Target, a YlxR domain-containing protein from Propionibacteriaceae (possibly just one domain of it): MNPQRTCIGCRAVDDQTTLVRLVRQGVTVVDGTSPRLPGRGAYVHSHCLELAERRHAIRRAFGPGAELDPAARSVILRSGS

Starting nanobody (VHH): QVQLVESGGGLVQPGGSLRLSCAASGSVGSIFLMGWYRQAPGEQRESVASMPSDGTTVYADSVKGRFTISRDNAKNTVALQMNSLKPEDTAVYYCHAVITQRGENRAYWGQGTQVTVSS

Backbone model:
């Protein structure tokens, strides 16, 4: 059974494999799903990313100054992953 | 409890159309979001289309202009109209819903319906 994680956008619990794993590197938050990057992760459904941004969930998860990398944002939203 | 039931999958030729439907039944509270994911053999599951309760639609780039998501809130259903189908659209399509009950959000998944696009 895969670990269960909470999506920071919609706040629903779901299987980790259905979620994008976000990781903070410095001030920048990136997609740390594959390959799995080290560090504390926060999780989001790809189609909840904009909701997470509206709720300021990335800053809440990673602390002040944390910003989603614009390139990672584009890939997540464009590919639906 | 809540169950999601998909229907409408099948085998079609390239350029054809299919309409998938998903109905939520049971102790359905407030549906926050409904949408579709797909998974091809050997691939990770990917988002196809979604519609949060505010009616905003989100589509994967690979399906924009060809697929249309719609909801019937009175019947707690979501549909995916798939036009101009291509072989790369071949996958198991899963209905996904986030439902709010007593202030708690829970994700639900259907069992999947096979879509095969082959000449």
């Amino acid at each position: 059974m895969n670990p269960q994680r909470t999506c920071i956008g919609c706040r629903a619990v779901d299987d980790q494999t259905t979620l994008v794993r976000l990781v903070r590197q410095g001030v920048t938050v990136v997609d740390g799903t594959s390959p799995r990057l080290p560090g504390r992760g926060a999780y989001v459904h790809s189609h909840c990313l904009e909701l997470a941004e509206r709720r300021h969930a990335i800053r809440r998860a990673f602390g002040p100054g944390a910003e989603l990398d614009p390139a990672a944002r584009s890939v997540i939203l464009r590919s639906g992953s | 409890q809540v169950q999601l039931v998909e229907s409408g999958g099948g085998l079609v030729q390239p350029g054809g159309s299919l309409r998938l439907s998903c109905a939520a039944s049971g102790s359905v509270g407030s549906i926050f979001l409904m949408g579709w994911y797909r998974q091809a053999p050997g691939e990770q599951r990917e988002s196809v289309a979604s519609m949060p309760s505010d009616g905003t639609t989100v589509y994967a780039d690979s399906v924009k202009g060809r697929f249309t998501i719609s909801r019937d809130n009175a019947k707690n259903t979501v549909a995916l109209q798939m036009n101009s189908l291509k072989p790369e659209d071949t996958a198991v399509y899963y209905c996904h819903a986030v439902i709010t009950q007593r202030g708690e959000n829970r994700a639900y998944w259907g069992q999947g319906t096979q879509v095969t696009v082959s000449s």

The site comprised the target's C10 and the strand A12 to D14, nearby T18, a mostly helical stretch from H45 to R55, the loop residues T33 and S34, and the segment I76 to G80. Numbering is sequential along each chain and follows no antibody scheme. All structures and outcomes here were computed, and none came from an assay.

In the starting design, the binder's L33, Y37 and S50 surrounded target H47, while its H96, A107 and W109 met target D14. Binder F32 and V98 rested against target C10, and binder D61 paired backbones with target R78.

Trial 1 made the CDR1 mutation L33I and scored below the starting design. Leucine had lain against target H47, whereas the isoleucine variant could not be placed reliably on the target. Isoleucine branches closer to the backbone, a shape that may fit the histidine ring less well.

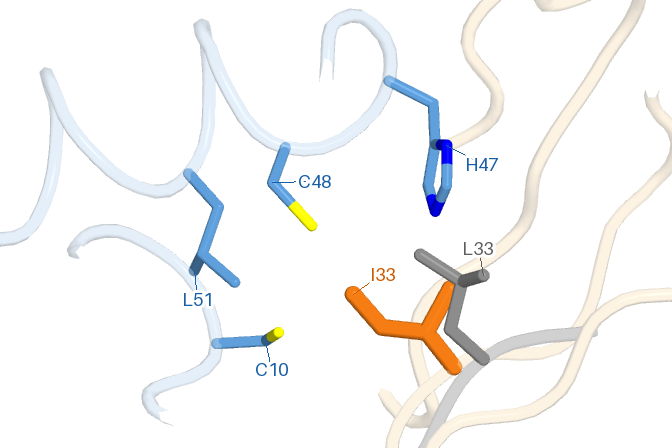
L33I near target C10, H47, C48 and L51, with the old side chain gray, the new one orange and target residues blue. Only one of the repeated predictions is pictured each time, with dashes for its possible hydrogen bonds; the text counts only contacts that most of the models share.

Trial 2 tried A107S in CDR3, and predicted affinity was far higher. Alanine had only rested against target D14; serine kept that contact and added a hydrogen bond, as a small hydroxyl can beside a carboxylate. Binder Y37 also gained hydrogen bonds to the backbone of target S46 and H47, while binder V98 and N105 lost their packing against target A12. The new polar contacts probably outweighed that loss, and A107S was carried forward.

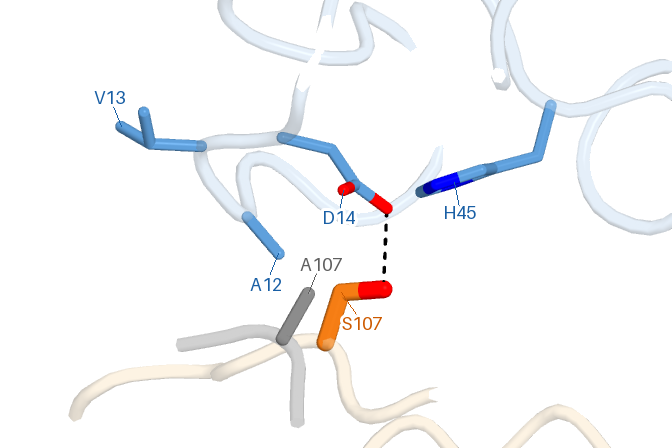
A107S beside target A12, V13, D14 and H45.

Trial 3 combined G35F in CDR1 with N105Q in CDR3 and scored far below the best design so far. Binder G35 had grazed target H47, and N105 had hydrogen-bonded to the backbone of target C10. The variant sat differently, with F35 brushing target V30 and L37, and Q105 against target A71 and S74. A bulky ring may not have fitted near target H47, though neither mutation was tested alone.

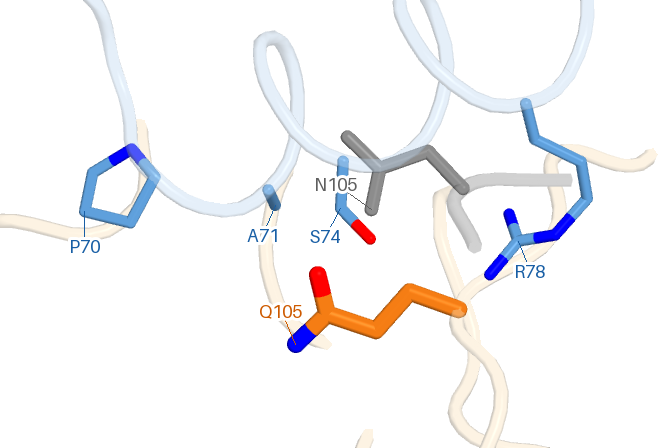
N105Q near target A71 and S74, with the old binder laid onto the new pose.

In trial 4, the predicted effect of S50R in CDR2 was strongly negative. Serine had fitted against target H47, and with arginine no dependable binding arrangement emerged. The long, charged side chain was probably too much for the space around that histidine.

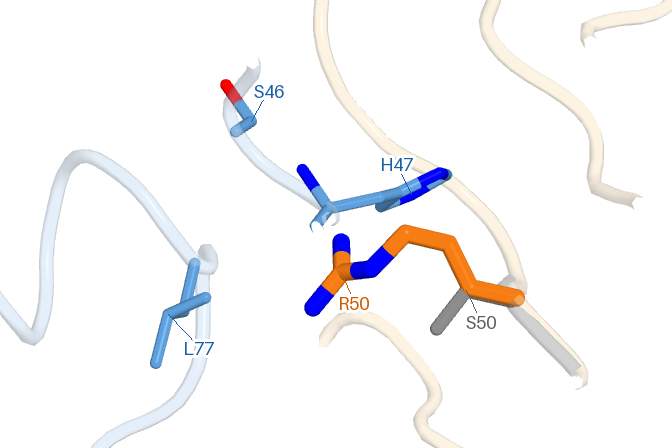
S50R laid onto the earlier pose, with target S46, H47 and L77.

Trial 5 paired L33R with N105F, which was predicted to be very harmful. It put a charge where leucine had met target H47 and removed the amide from the residue bonded to the backbone of target C10. The modelled complex was too uncertain to show new contacts, and either mutation could have been responsible.

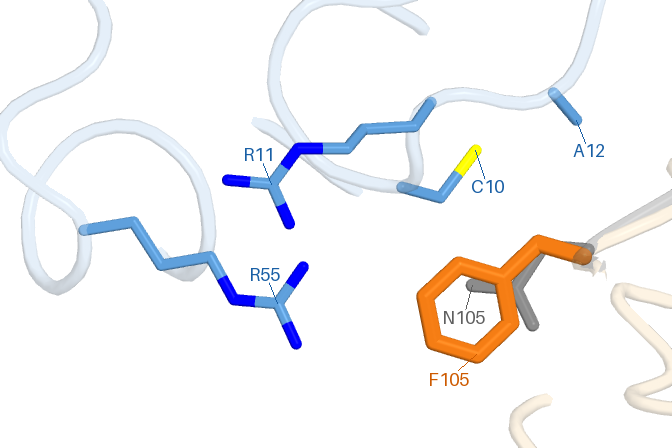
N105F laid onto the earlier pose, with target C10, R11, A12 and R55.

Trial 6 introduced V58M in CDR2 and scored above the best design so far. Valine had only just reached target E50, while methionine packed against both E50 and target L77. Its longer, flexible, nonpolar side chain probably bridged a gap that valine could not. V58M was kept alongside A107S.

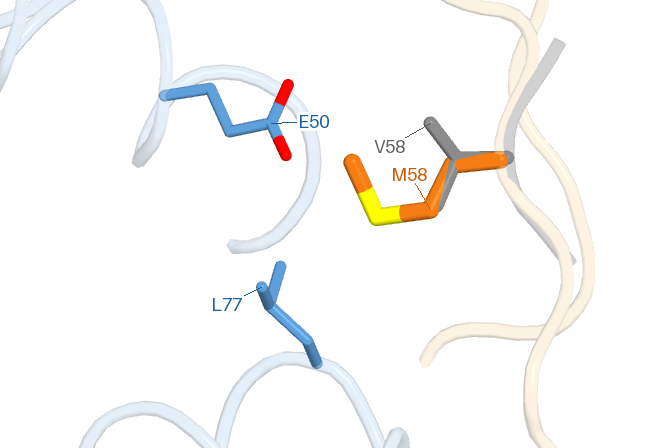
V58M with target E50 and L77.

Trial 7 made F32P and L33G together in CDR1, and predicted affinity was much lower. Binder F32 had leaned on target L51, with L33 in light contact with target H47 and C48. The variant had no trustworthy placement. Losing two hydrophobic side chains could explain this, as could the altered backbone preferences of proline and glycine.

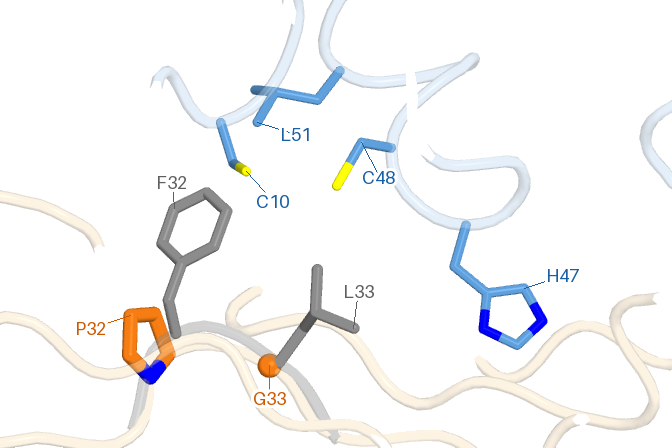
F32P and L33G laid onto the earlier pose, with target C10, H47, C48 and L51.

The CDR3 mutation G103D, in trial 8, had a large negative predicted effect. Neither glycine nor aspartate made a stable contact with the target, although elsewhere binder D61 lost a hydrogen bond to target S79. Local contacts did not explain the result; the loop may have needed a conformation that glycine adopts more easily.

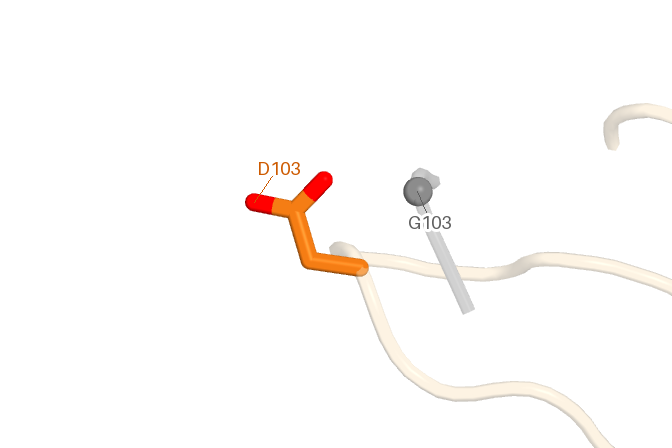
G103D, with no target residue close enough to be drawn.

Trial 9, H96Q in CDR3, scored far below the best design so far. The binder's histidine had lain against target H45, and the glutamine variant could not be positioned with confidence. Glutamine can mimic some of histidine's hydrogen bonding but lacks its flat ring, which may have been what mattered here.

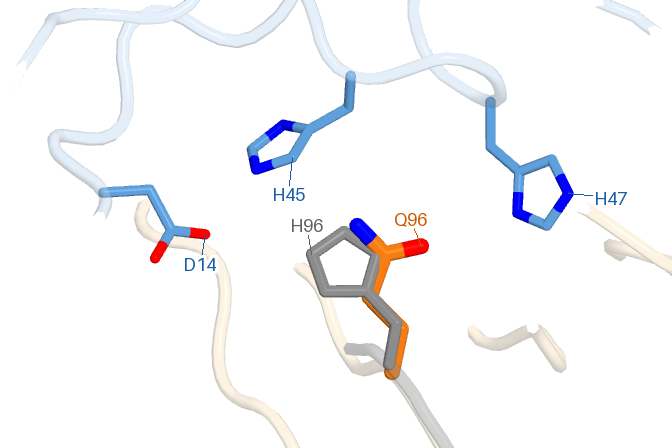
H96Q laid onto the earlier pose, with target D14, H45 and H47.

In trial 10, R106Y in CDR3 was predicted to be very harmful. Arginine had merely skimmed target A12, yet with tyrosine the binding geometry became uncertain. So slight a contact did not account for so large a loss, and an effect on loop shape or charge was possible.

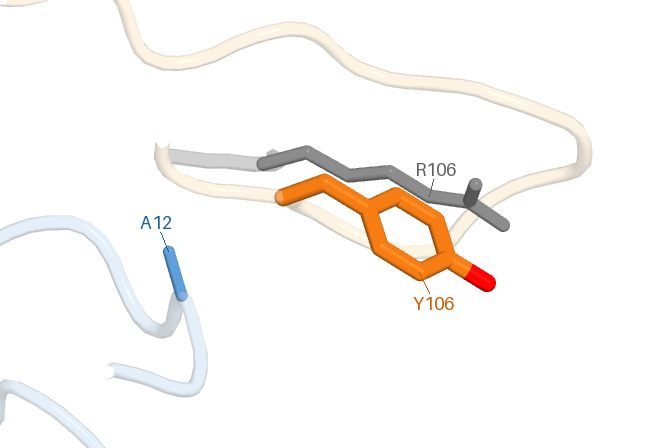
R106Y with target A12.

Trial 11 combined M58N with N105P, and predicted affinity was essentially unchanged. Binder N58 only brushed target E50, giving up methionine's packing there and on target L77. Binder P105 replaced the hydrogen bond to the backbone of target C10 with packing along target C10, R11 and A12. A loss at one position may have offset a gain at the other. Neither mutation was kept.

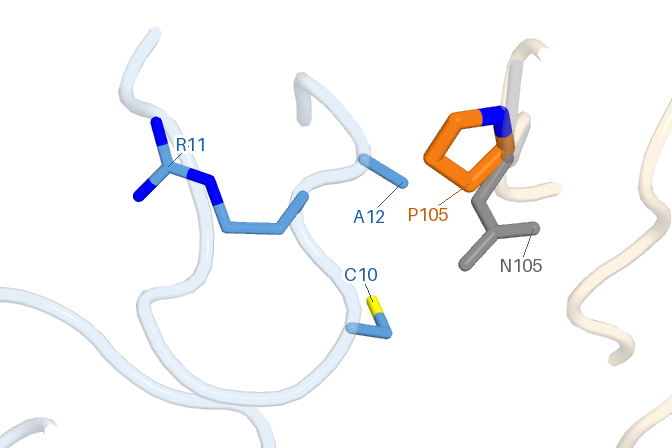
N105P with target C10, R11 and A12.

With F32T in trial 12, predicted affinity was far lower. Phenylalanine had covered target L51, and the threonine variant found no reliable seat. This single mutation suggested that a small, polar side chain could not replace the aromatic ring against that hydrophobic residue.

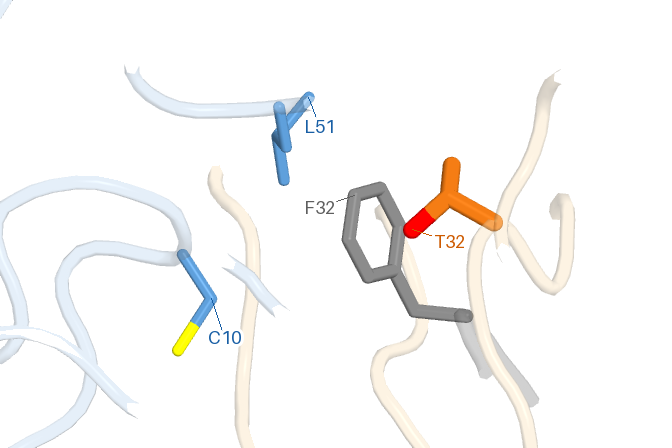
F32T with target C10 and L51.

Trial 13 joined P52F in CDR2 to the reversion S107A, and the predicted effect was strongly negative. Binder F52 reached target H47 and C48, where proline had made no lasting contact, while A107 touched target D14 without the hydrogen bond. The binder shifted, gaining some packing elsewhere but losing the bonds from its Y37 to the backbone of target S46 and H47. Those bonds had arrived with A107S, so the reversion probably contributed, but the share of P52F was unknown.

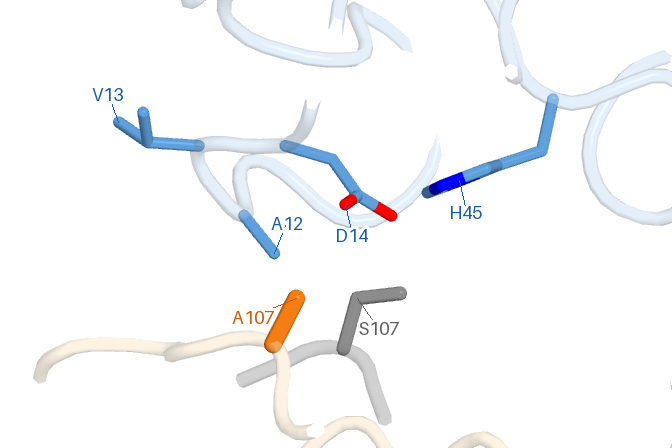
S107A beside target A12, V13, D14 and H45.

Trial 14 tested Y59F in CDR2, which scored far below the best design so far. Tyrosine had lightly touched target S79, and phenylalanine made no consistent contact. Hydrogen bonds from binder S47 to target H47 and from binder D61 to target S79 also disappeared. The tyrosine hydroxyl may have helped hold this edge of the interface in place.

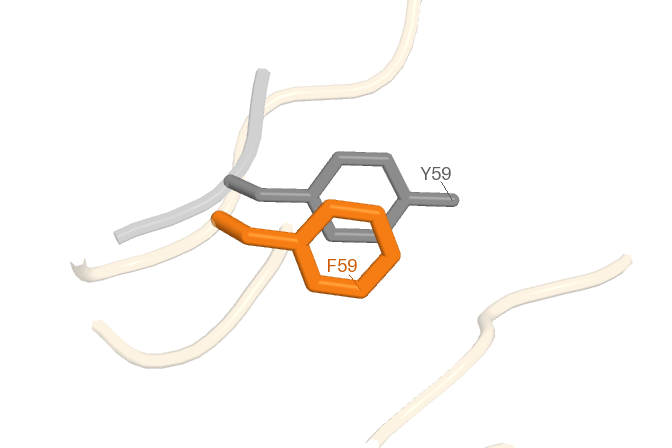
Y59F, with no target residue near enough to be drawn.

Trial 15 made M34V in CDR1 and V98I in CDR3, a pair predicted to be helpful. Binder position 34 had no stable target contact before or after, and I98 lay against target C10 as valine had. The extra carbon may have filled that spot better, or V34 may have adjusted the nanobody's core beneath CDR1; the contacts did not distinguish these. Both were carried forward.

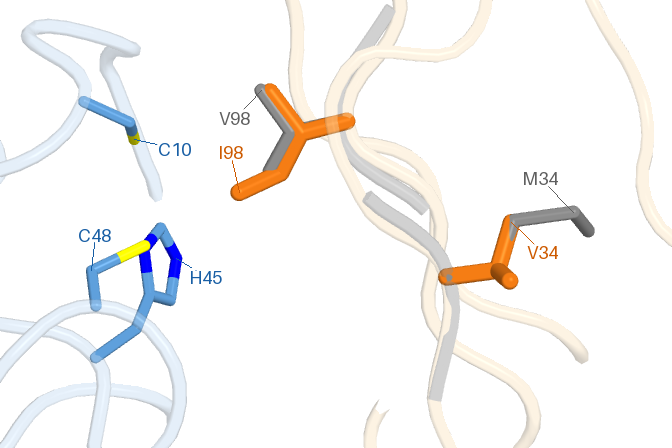
V98I and M34V with target C10, H45 and C48.

In trial 16, S107L made predicted affinity much lower. Serine had hydrogen-bonded to target D14, and the leucine variant yielded no convincing complex. In the old arrangement, it would have placed a larger, nonpolar group beside the carboxylate with no hydrogen bond to offer.

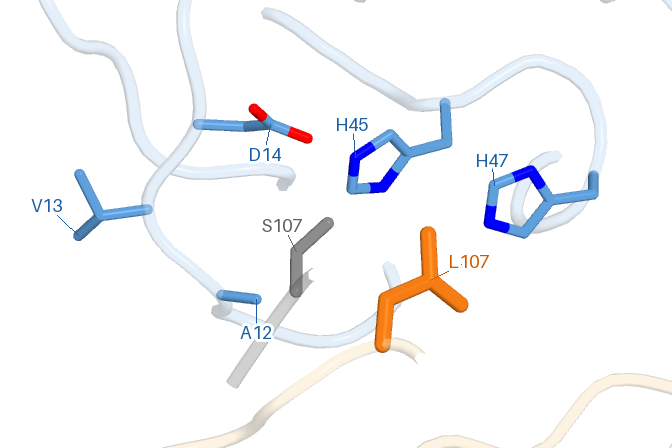
S107L with target A12, V13, D14, H45 and H47.

Trial 17 tried S107Y, and its predicted effect was strongly negative. The variant could not be placed with any certainty. Tyrosine has a hydroxyl, but at the far end of a large ring, probably too far out to reproduce serine's bond to target D14.

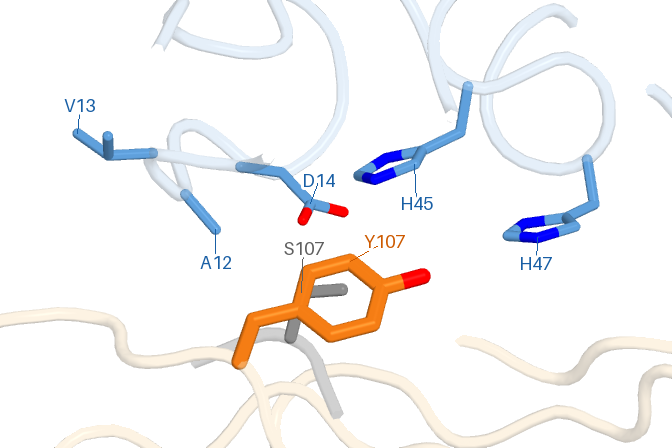
S107Y with target A12, V13, D14, H45 and H47.

The best design overall came from trial 15. It carried M34V, V58M, V98I and A107S, had a confidently modelled interface, and scored far above the start.

Final sequence: QVQLVESGGGLVQPGGSLRLSCAASGSVGSIFLVGWYRQAPGEQRESVASMPSDGTTMYADSVKGRFTISRDNAKNTVALQMNSLKPEDTAVYYCHAIITQRGENRSYWGQGTQVTVSS

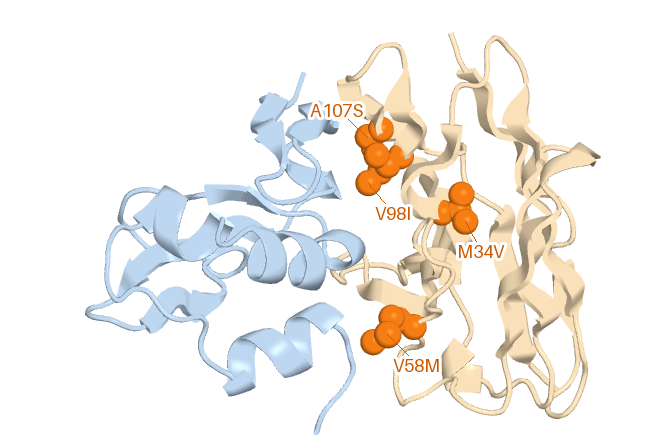
The final complex, with the target pale blue, the binder pale orange and side chains that differ from the start as orange spheres.

The predictions favored a binder that gave target D14 hydrogen-bond donors, from a small serine at 107 and from W109, and that enclosed target H47 with its own L33, Y37, S47 and S50. They also favored the ring of binder H96 against target H45, and hydrophobic side chains nearby: F32 on target L51, methionine at 58 reaching target E50 and L77, and isoleucine at 98 on target C10, tested only together with V34. The framework held the target's R78 to G80 through binder D61, with a salt bridge from binder E46 to target R78. On the binder, the predictions argued against bulky residues at 107, arginine at 50, and the replacements tried for F32, L33 and H96. They also favored keeping its Y59, G103 and R106, where mutations were costly despite little or no contact with the target.